Researcher: A glycine in a loop just past a helix marks this tyrosine-rich site on our target, an HTH hxlR-type domain-containing protein from the TACK group. The target sequence is: MIDLSSKLRFLFGKGVIETIFYIAEFKKAGYYELYRQGFVVSRQAFSGILKVLEENGIAERKLIENRPPRVEYSLTGKGKEIAASLKHLNGIV

The starting binder, an antibody Fv, is: VH: EVQLQESGPSLVKPSQTLSLTCSVTGDSVTRNAWSWIRKFPGNKLEYMGYIQPFGGTVYHPSLKSRISITRDTSKNQYYLQLNSVTTEDTATYYCASPVEDVWGAGTTVTVSS VL: DIVLTQSPATLSVTPGDSVSLSCRASQSIDKDLHWYQQKSHESPRLLIKYASQLESGIPSRFSGSGSGTDFTLSINSVETEDFGMYFCQQVYMALGTFGGGTKLEIK

In silico complex, binder last:
Amino acid sequence: MIDLSSKLRFLFGKGVIETIFYIAEFKKAGYYELYRQGFVVSRQAFSGILKVLEENGIAERKLIENRPPRVEYSLTGKGKEIAASLKHLNGIV
Amino acid sequence: EVQLQESGPSLVKPSQTLSLTCSVTGDSVTRNAWSWIRKFPGNKLEYMGYIQPFGGTVYHPSLKSRISITRDTSKNQYYLQLNSVTTEDTATYYCASPVEDVWGAGTTVTVSS
Amino acid sequence: DIVLTQSPATLSVTPGDSVSLSCRASQSIDKDLHWYQQKSHESPRLLIKYASQLESGIPSRFSGSGSGTDFTLSINSVETEDFGMYFCQQVYMALGTFGGGTKLEIK
């Protein structure tokens, strides 16, 4: 019997896989770039997804000191492993 | 530079399906979300829906039963289908990129007998 | 649904006047509001992003302010090319709703 982690259940929440796949595909993405893709309809829910991805070491956030300053997200090593596993699963189902 | 161009019929009869094409240049249709927005006579704008980079779609609740947004990655185009049109669907239709903040020139569609 | 109410519906002015256009949201949308200009037979042109960020290539006589529910587009010394329709759009929710527009016309 395999116990399900709350982190695994989170990955299958609305918009989460799409967000991970987008960052993986394009290597990095800005906050508003990601939100305007519309994977979730609520800005609050989307910000929550990014917060959980960062807190769990799946994504990392970097401040780019341009004019105006902006935030970029990229996947960590763990995040890339998760993305690869989800991509493989997507190809099987 | 991203550019968008609408094409399709200017006249559609009631009860038929309105089909429009948006041709995208300067970016891949798979990279961003792509939208359809329409402007009614009297200057009211309605956000109809969009297609996401991985193919998911989101539609305005009032249109959900009649609307379909699809794409063809090989032609770099995306499409609007609106079924069972009435004269109230007469409008100027725009394709748009919410990420790039770019709009097409618009195409006017009249629904009339 | 987030309803945006624009006022006035029409604003008649002489070139050189300074004007303010109002957009009011039915709920707080933070600063998630865009302003567009639309002239006859043209597509909407983005002027202001996120309440106050001037889009590249837009004259500095345009400015935006506000947050929460009350937003203002200001045009300092209106020029003849500025006449047309002005729309606000909330970008707080993914299916962004538009205001009813303000027509800026020559007196």

Modeller: The structures are computed, and every effect on binding is a judgement from a predicted interface, with nothing measured. Numbering runs sequentially along each chain, without an antibody numbering scheme.

Researcher: The first step is light-chain Y50D, in CDR-L2, where the tyrosine rests against target Y32. Does the mutation reduce affinity?

Modeller: Yes, predicted affinity drops sharply, and no reliable bound arrangement emerges. A short, charged aspartate is probably a poor substitute for a ring beside the target's tyrosine. The start remains the working design.

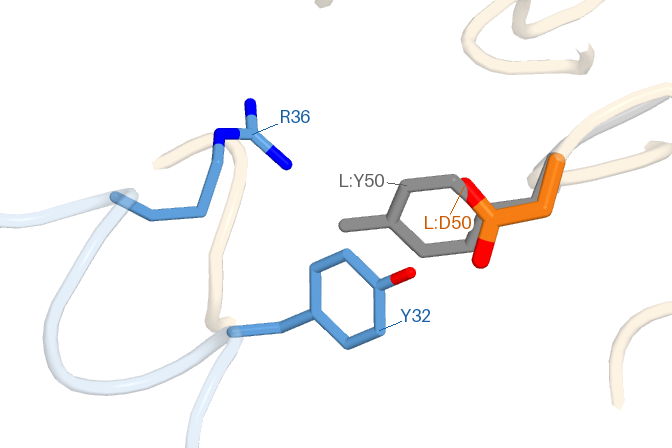
Light-chain Y50D near target Y32 and R36, overlaid on the earlier pose, with the old side chain gray, the new one orange and target residues blue. These views use one predicted model apiece and draw its polar contacts as dashes; only those that persist from model to model count as bonds in the text.

Researcher: Heavy-chain P53, in CDR-H2, nestles among target Y22, Q37 and F39. How does P53R compare with the working design?

Modeller: It is predicted to perform far worse, with no trustworthy placement on the target. This largely aromatic patch likely suits a compact proline better than a long, charged arginine.

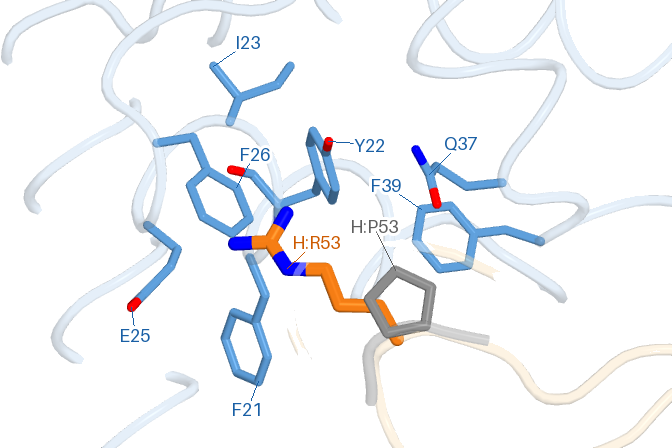
Heavy-chain P53R near target Y22, Q37 and F39, overlaid on the earlier pose.

Researcher: Heavy-chain R31, in CDR-H1, touches target F26 and hydrogen-bonds through its backbone to target Y22. Does R31H, together with light-chain Y50F beside target Y32, give the target a stronger partner?

Modeller: No, a much weaker one in the prediction, and the complex is uncertain. Histidine may lack arginine's reach, but this step cannot separate the two mutations.

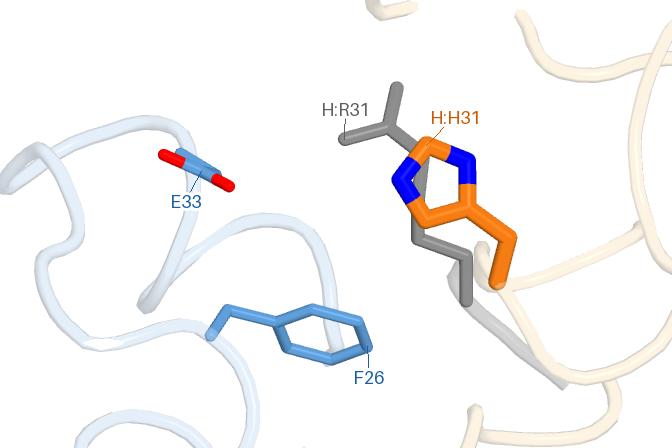
Heavy-chain R31H near target F26 and E33, overlaid on the earlier pose.

Researcher: Heavy-chain Q52 lies against target F39 and hydrogen-bonds to the backbone of target G38. Is binding enhanced by Q52N, again paired with light-chain Y50F?

Modeller: Yes, predicted binding is greatly enhanced, and this becomes the working design. Heavy-chain N52 stays against target F39 but gives up the hydrogen bond. Light-chain F50 still meets target Y32, which gains hydrogen bonds to light-chain H34 and heavy-chain D101, and packing from the latter. Better seating of that tyrosine may explain the gain, though neither mutation can take sole credit.

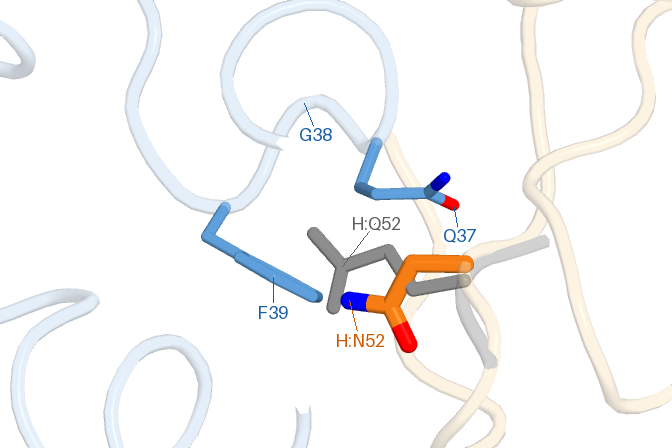
Heavy-chain Q52N beside target Q37, G38 and F39.

Researcher: Heavy-chain R31 now also forms a salt bridge with target E33. Can R31W, with light-chain F50Y restoring the hydroxyl beside target Y32, out-bind the working design?

Modeller: No, it is predicted to fall far short, without a dependable binding mode. Tryptophan cannot pair with the glutamate's charge, which may matter, although the reversion could contribute too.

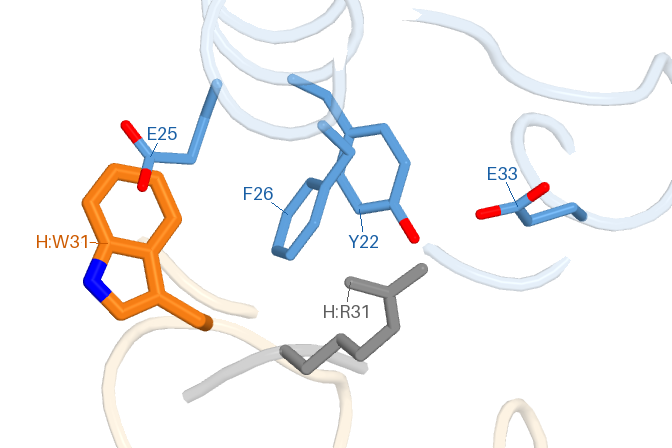
Heavy-chain R31W near target Y22, F26 and E33.

Researcher: Take heavy-chain Y50F, N52W and P53A with light-chain A94V. Heavy-chain Y50 hydrogen-bonds to the backbone of target G38, while N52 and P53 share target F39. Light-chain A94 packs against target V41 and pairs backbones with it. Do these mutations reduce affinity?

Modeller: Yes, computed affinity falls steeply, and no convincing complex forms. Removing a hydroxyl and adding bulk could both spoil the fit around the target's loop, but the blame cannot be divided.

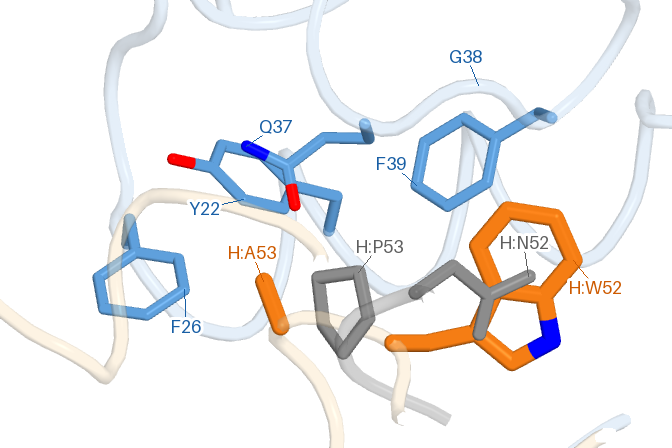
Heavy-chain P53A and N52W near target Y22, Q37, G38 and F39.

Researcher: Light-chain Y92, in CDR-L3, uses its backbone to hydrogen-bond with target Y35 and the backbone of target R43. How do you evaluate Y92Q?

Modeller: It probably outperforms the working design in predicted binding, and takes its place. Both bonds persist, so the ring appears dispensable. The unchanged contacts do not explain the gain.

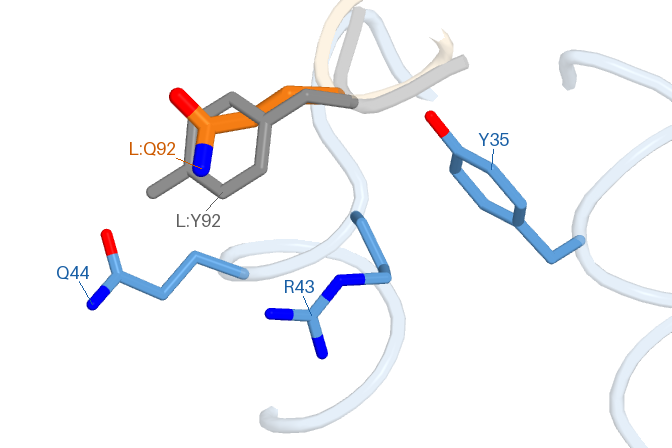
Light-chain Y92Q beside target Y35, R43 and Q44.

Researcher: Light-chain D32, in CDR-L1, lies against target R43 and forms a salt bridge with it. Does D32Y make a stronger partner?

Modeller: No, the modelled partner is much weaker. The tyrosine still contacts target R43, and CDR-L3 gains hydrogen bonds to target R43 and Y35. However, the salt bridge goes, as does another between heavy-chain D101 and target R36. In this setting, the new bonds apparently cannot repay two lost charge pairs.

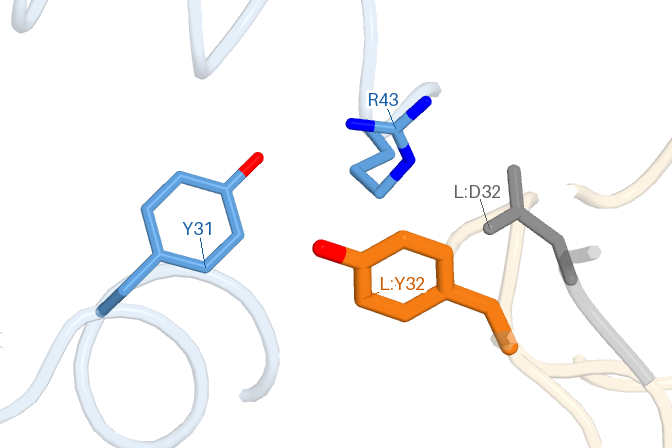
Light-chain D32Y beside target Y31 and R43.

Researcher: Besides pairing with target R36, heavy-chain D101 in CDR-H3 packs against target Y32 and hydrogen-bonds to it. Is binding enhanced by D101F?

Modeller: No, it is predicted to diminish. Phenylalanine keeps the packing but can make neither polar interaction, and the backbone bond from heavy-chain P98 to target R36 also disappears. Leaving that arginine with fewer partners plausibly costs affinity here.

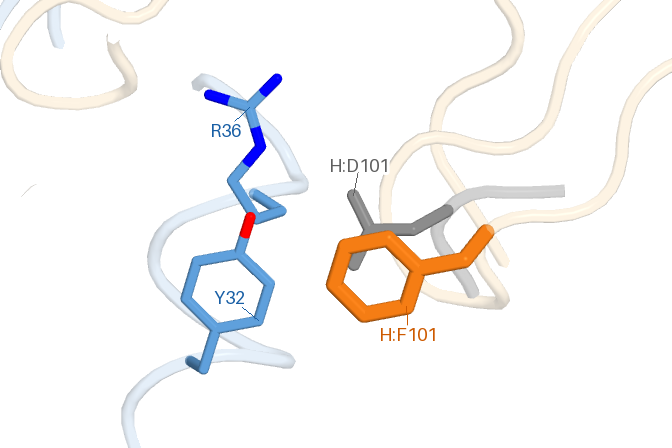
Heavy-chain D101F beside target Y32 and R36.

Researcher: Can heavy-chain D101F and light-chain D32Y together, replacing the aspartates paired with target R36 and R43, out-bind the working design?

Modeller: No, the prediction falls short, though by less than with D32Y alone. The rings lie against target Y32 and R43 respectively, and light-chain Q92 adds packing and a hydrogen bond to target R43. The penalties do not simply add, perhaps because D32Y alone already breaks both salt bridges.

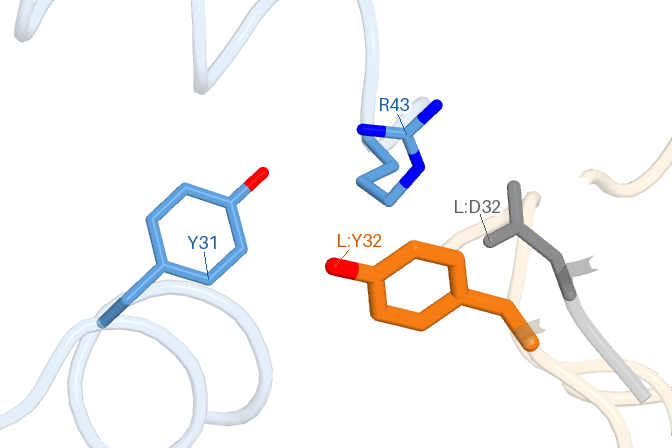
Light-chain D32Y, in the double variant, beside target Y31 and R43.

Researcher: Light-chain K31, in CDR-L1, has no lasting contact with the target. Does K31N reduce affinity?

Modeller: No, predicted affinity seems steady. The asparagine only grazes target R43, consistent with a tolerant position at the rim. The working design keeps its lysine.

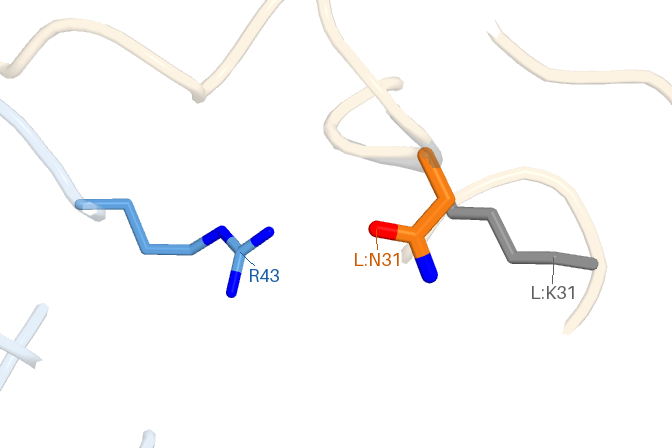
Light-chain K31N near target R43.

Researcher: Consider heavy-chain D101F with light-chain D30S, F50Y and Q92F. The old residues at 101 and 30 form salt bridges with target R36 and R43, F50 meets target Y32, and Q92 bonds to target Y35 and R43. How does this variant compare?

Modeller: It is expected to bind far less well. Heavy-chain F101 has no stable contact, and light-chain S30 just brushes target R43. Light-chain Y50 stays against target Y32, while F92 trades its backbone bond to target R43 for packing. Heavy-chain R31 also loses its salt bridge with target E33. The accumulated polar losses are a likely cause.

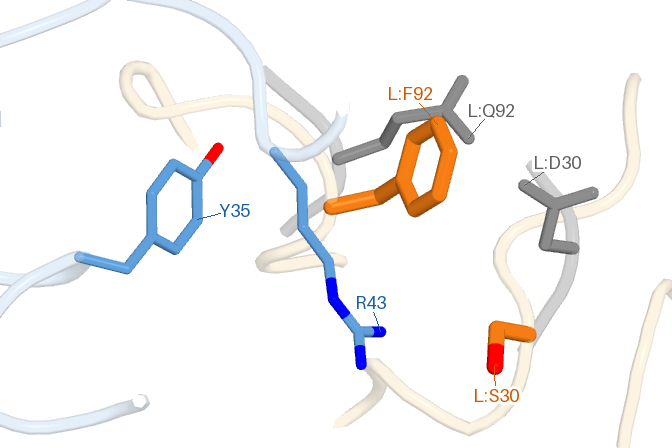
Light-chain Q92F and D30S beside target Y35 and R43.

Researcher: Does light-chain D32Y, replacing the aspartate at target R43, make a stronger partner alongside light-chain Q53T, at a CDR-L2 position with no regular contact?

Modeller: No, a far weaker one is predicted. The threonine stays clear of the target, and the tyrosine lies against target R43. Heavy-chain D101 loses its polar links to target Y32 and R36. This resembles D32Y alone, suggesting the threonine offers no rescue.

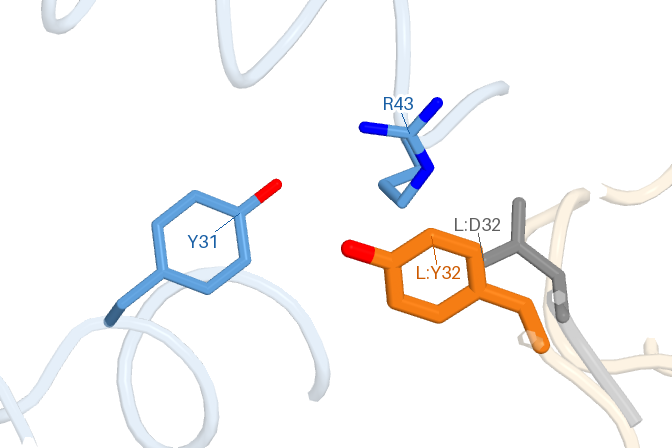
Light-chain D32Y, in the variant with Q53T, beside target Y31 and R43.

Researcher: Heavy-chain R31 engages target Y22, F26 and E33. Is binding enhanced by R31I on its own?

Modeller: No, predicted binding is greatly diminished, with no credible docked structure. This isolates the position. Isoleucine, like histidine and tryptophan, probably cannot match arginine's combination of a long stem for target F26 and a positive tip for target E33.

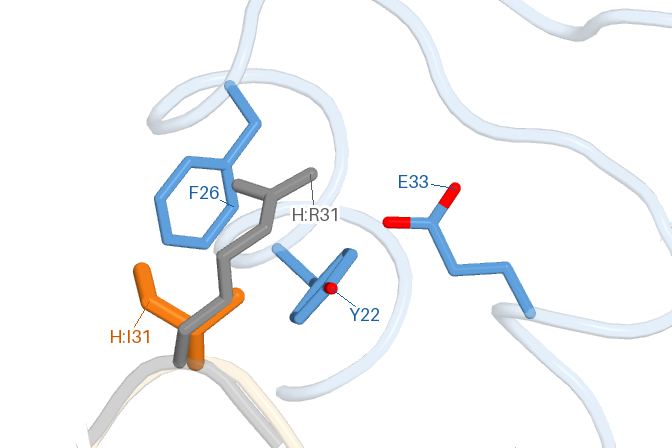
Heavy-chain R31I near target Y22, F26 and E33, overlaid on the earlier pose.

Researcher: Heavy-chain Y50, in CDR-H2, covers target G38 and hydrogen-bonds to its backbone. Can Y50E out-bind the working design?

Modeller: No, it falls far short in the prediction, and its placement is unresolved. Glycine leaves the backbone accessible to a flat ring and a hydroxyl donor, and glutamate supplies neither, which likely explains the loss.

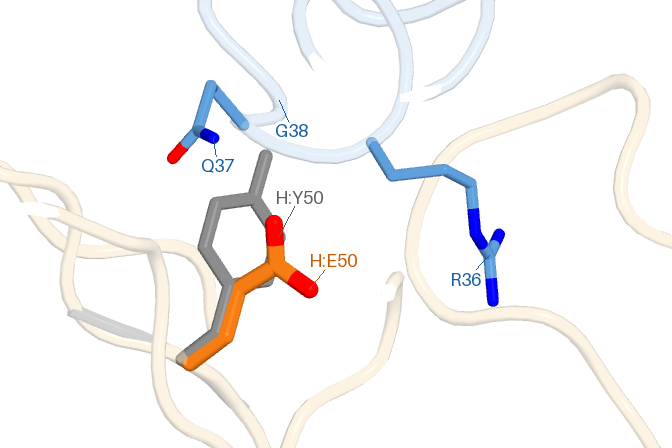
Heavy-chain Y50E near target R36, Q37 and G38, overlaid on the earlier pose.

Researcher: Take heavy-chain Y50H and V99Y with light-chain H34M and M93W. In that order, the old residues bond to target G38, touch target E33 and R36, bond to target Y32, and touch target V41 and S42. Does affinity decrease?

Modeller: Yes, modelled affinity decreases greatly. Heavy-chain H50 scarcely reaches target Q37 and G38, and Y99 shifts to target Y35 and R36. Light-chain M34 loses contact, while W93 keeps the same neighbours. Lost hydrogen bonds to target G38 and Y32 may contribute, but no single mutation is isolated.

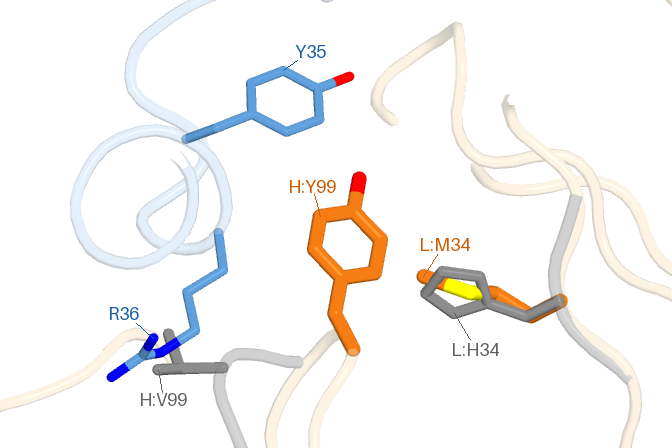
Heavy-chain V99Y and light-chain H34M near target Y35 and R36, with the old binder overlaid on the new pose.

Researcher: Consider heavy-chain W34R and D101F with light-chain K31N and D32Y. The tryptophan, in CDR-H1, and the lysine make no sustained target contact, while the aspartates pair with target R36 and R43. How does this compare?

Modeller: It is predicted to outperform the working design and replaces it. Heavy-chain F101 and light-chain Y32 both pack against target Y32, and the latter also meets target R43. Heavy-chain R31 gains a hydrogen bond to target Y22, and light-chain Q92 gains one to target R43. Heavy-chain R34 and light-chain N31 stay off the target, yet the two ring mutations lose ground without them. They may reposition the loops, but the contacts do not show how, and W34R is never tested alone.

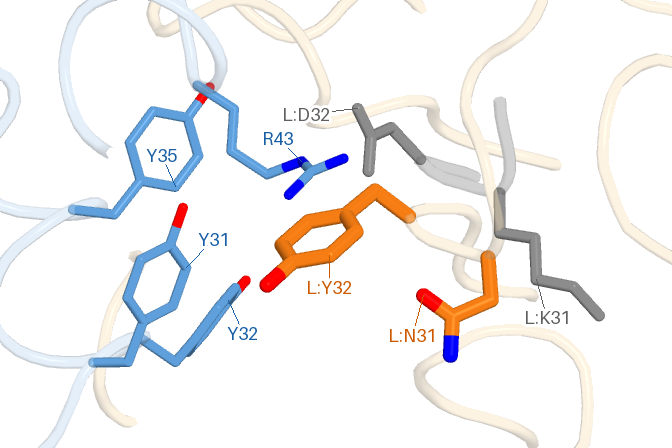
Light-chain D32Y and K31N near target Y31, Y32, Y35 and R43.

Researcher: Which design is best overall?

Modeller: That one, with a confidently modelled interface and far better predicted binding than the start. It carries heavy-chain W34R, Q52N and D101F, and light-chain K31N, D32Y, Y50F and Y92Q. Its sequence is: VH: EVQLQESGPSLVKPSQTLSLTCSVTGDSVTRNARSWIRKFPGNKLEYMGYINPFGGTVYHPSLKSRISITRDTSKNQYYLQLNSVTTEDTATYYCASPVEFVWGAGTTVTVSS VL: DIVLTQSPATLSVTPGDSVSLSCRASQSIDNYLHWYQQKSHESPRLLIKFASQLESGIPSRFSGSGSGTDFTLSINSVETEDFGMYFCQQVQMALGTFGGGTKLEIK

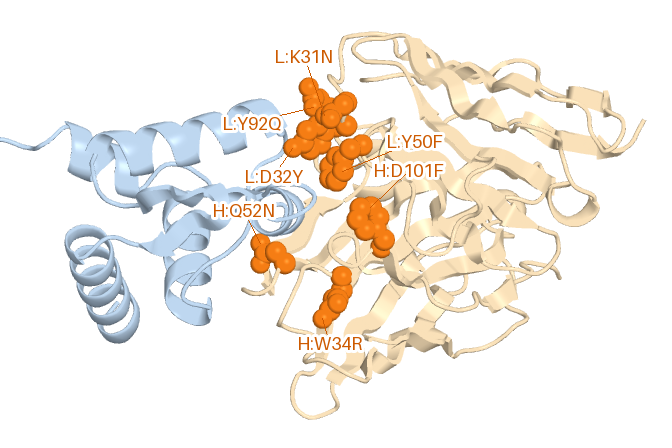
The final complex, with the target pale blue, the binder pale orange and side chains differing from the start as orange spheres.

Researcher: What does this target want from a binder?

Modeller: On the heavy chain, the predictions favor arginine at 31 for target F26 and E33, tyrosine at 50 over target G38, and compact residues at 52 and 53 beside target F39. Heavy-chain F54 covers the neighbouring aromatic patch, though it is never varied.

On the light chain, they favor a ring at 50 against target Y32, with H34 supplying a hydrogen bond. Glutamine is preferred at 92, where CDR-L3 holds target Y35, V41 and R43 largely through its backbone.

They argue against acids at either position 50, arginine at heavy-chain 53, and replacing heavy-chain R31. The aspartates at heavy-chain 101 and light-chain 32 are best kept unless the surrounding changes come too: rings there improve predicted binding only together with heavy-chain W34R and light-chain K31N.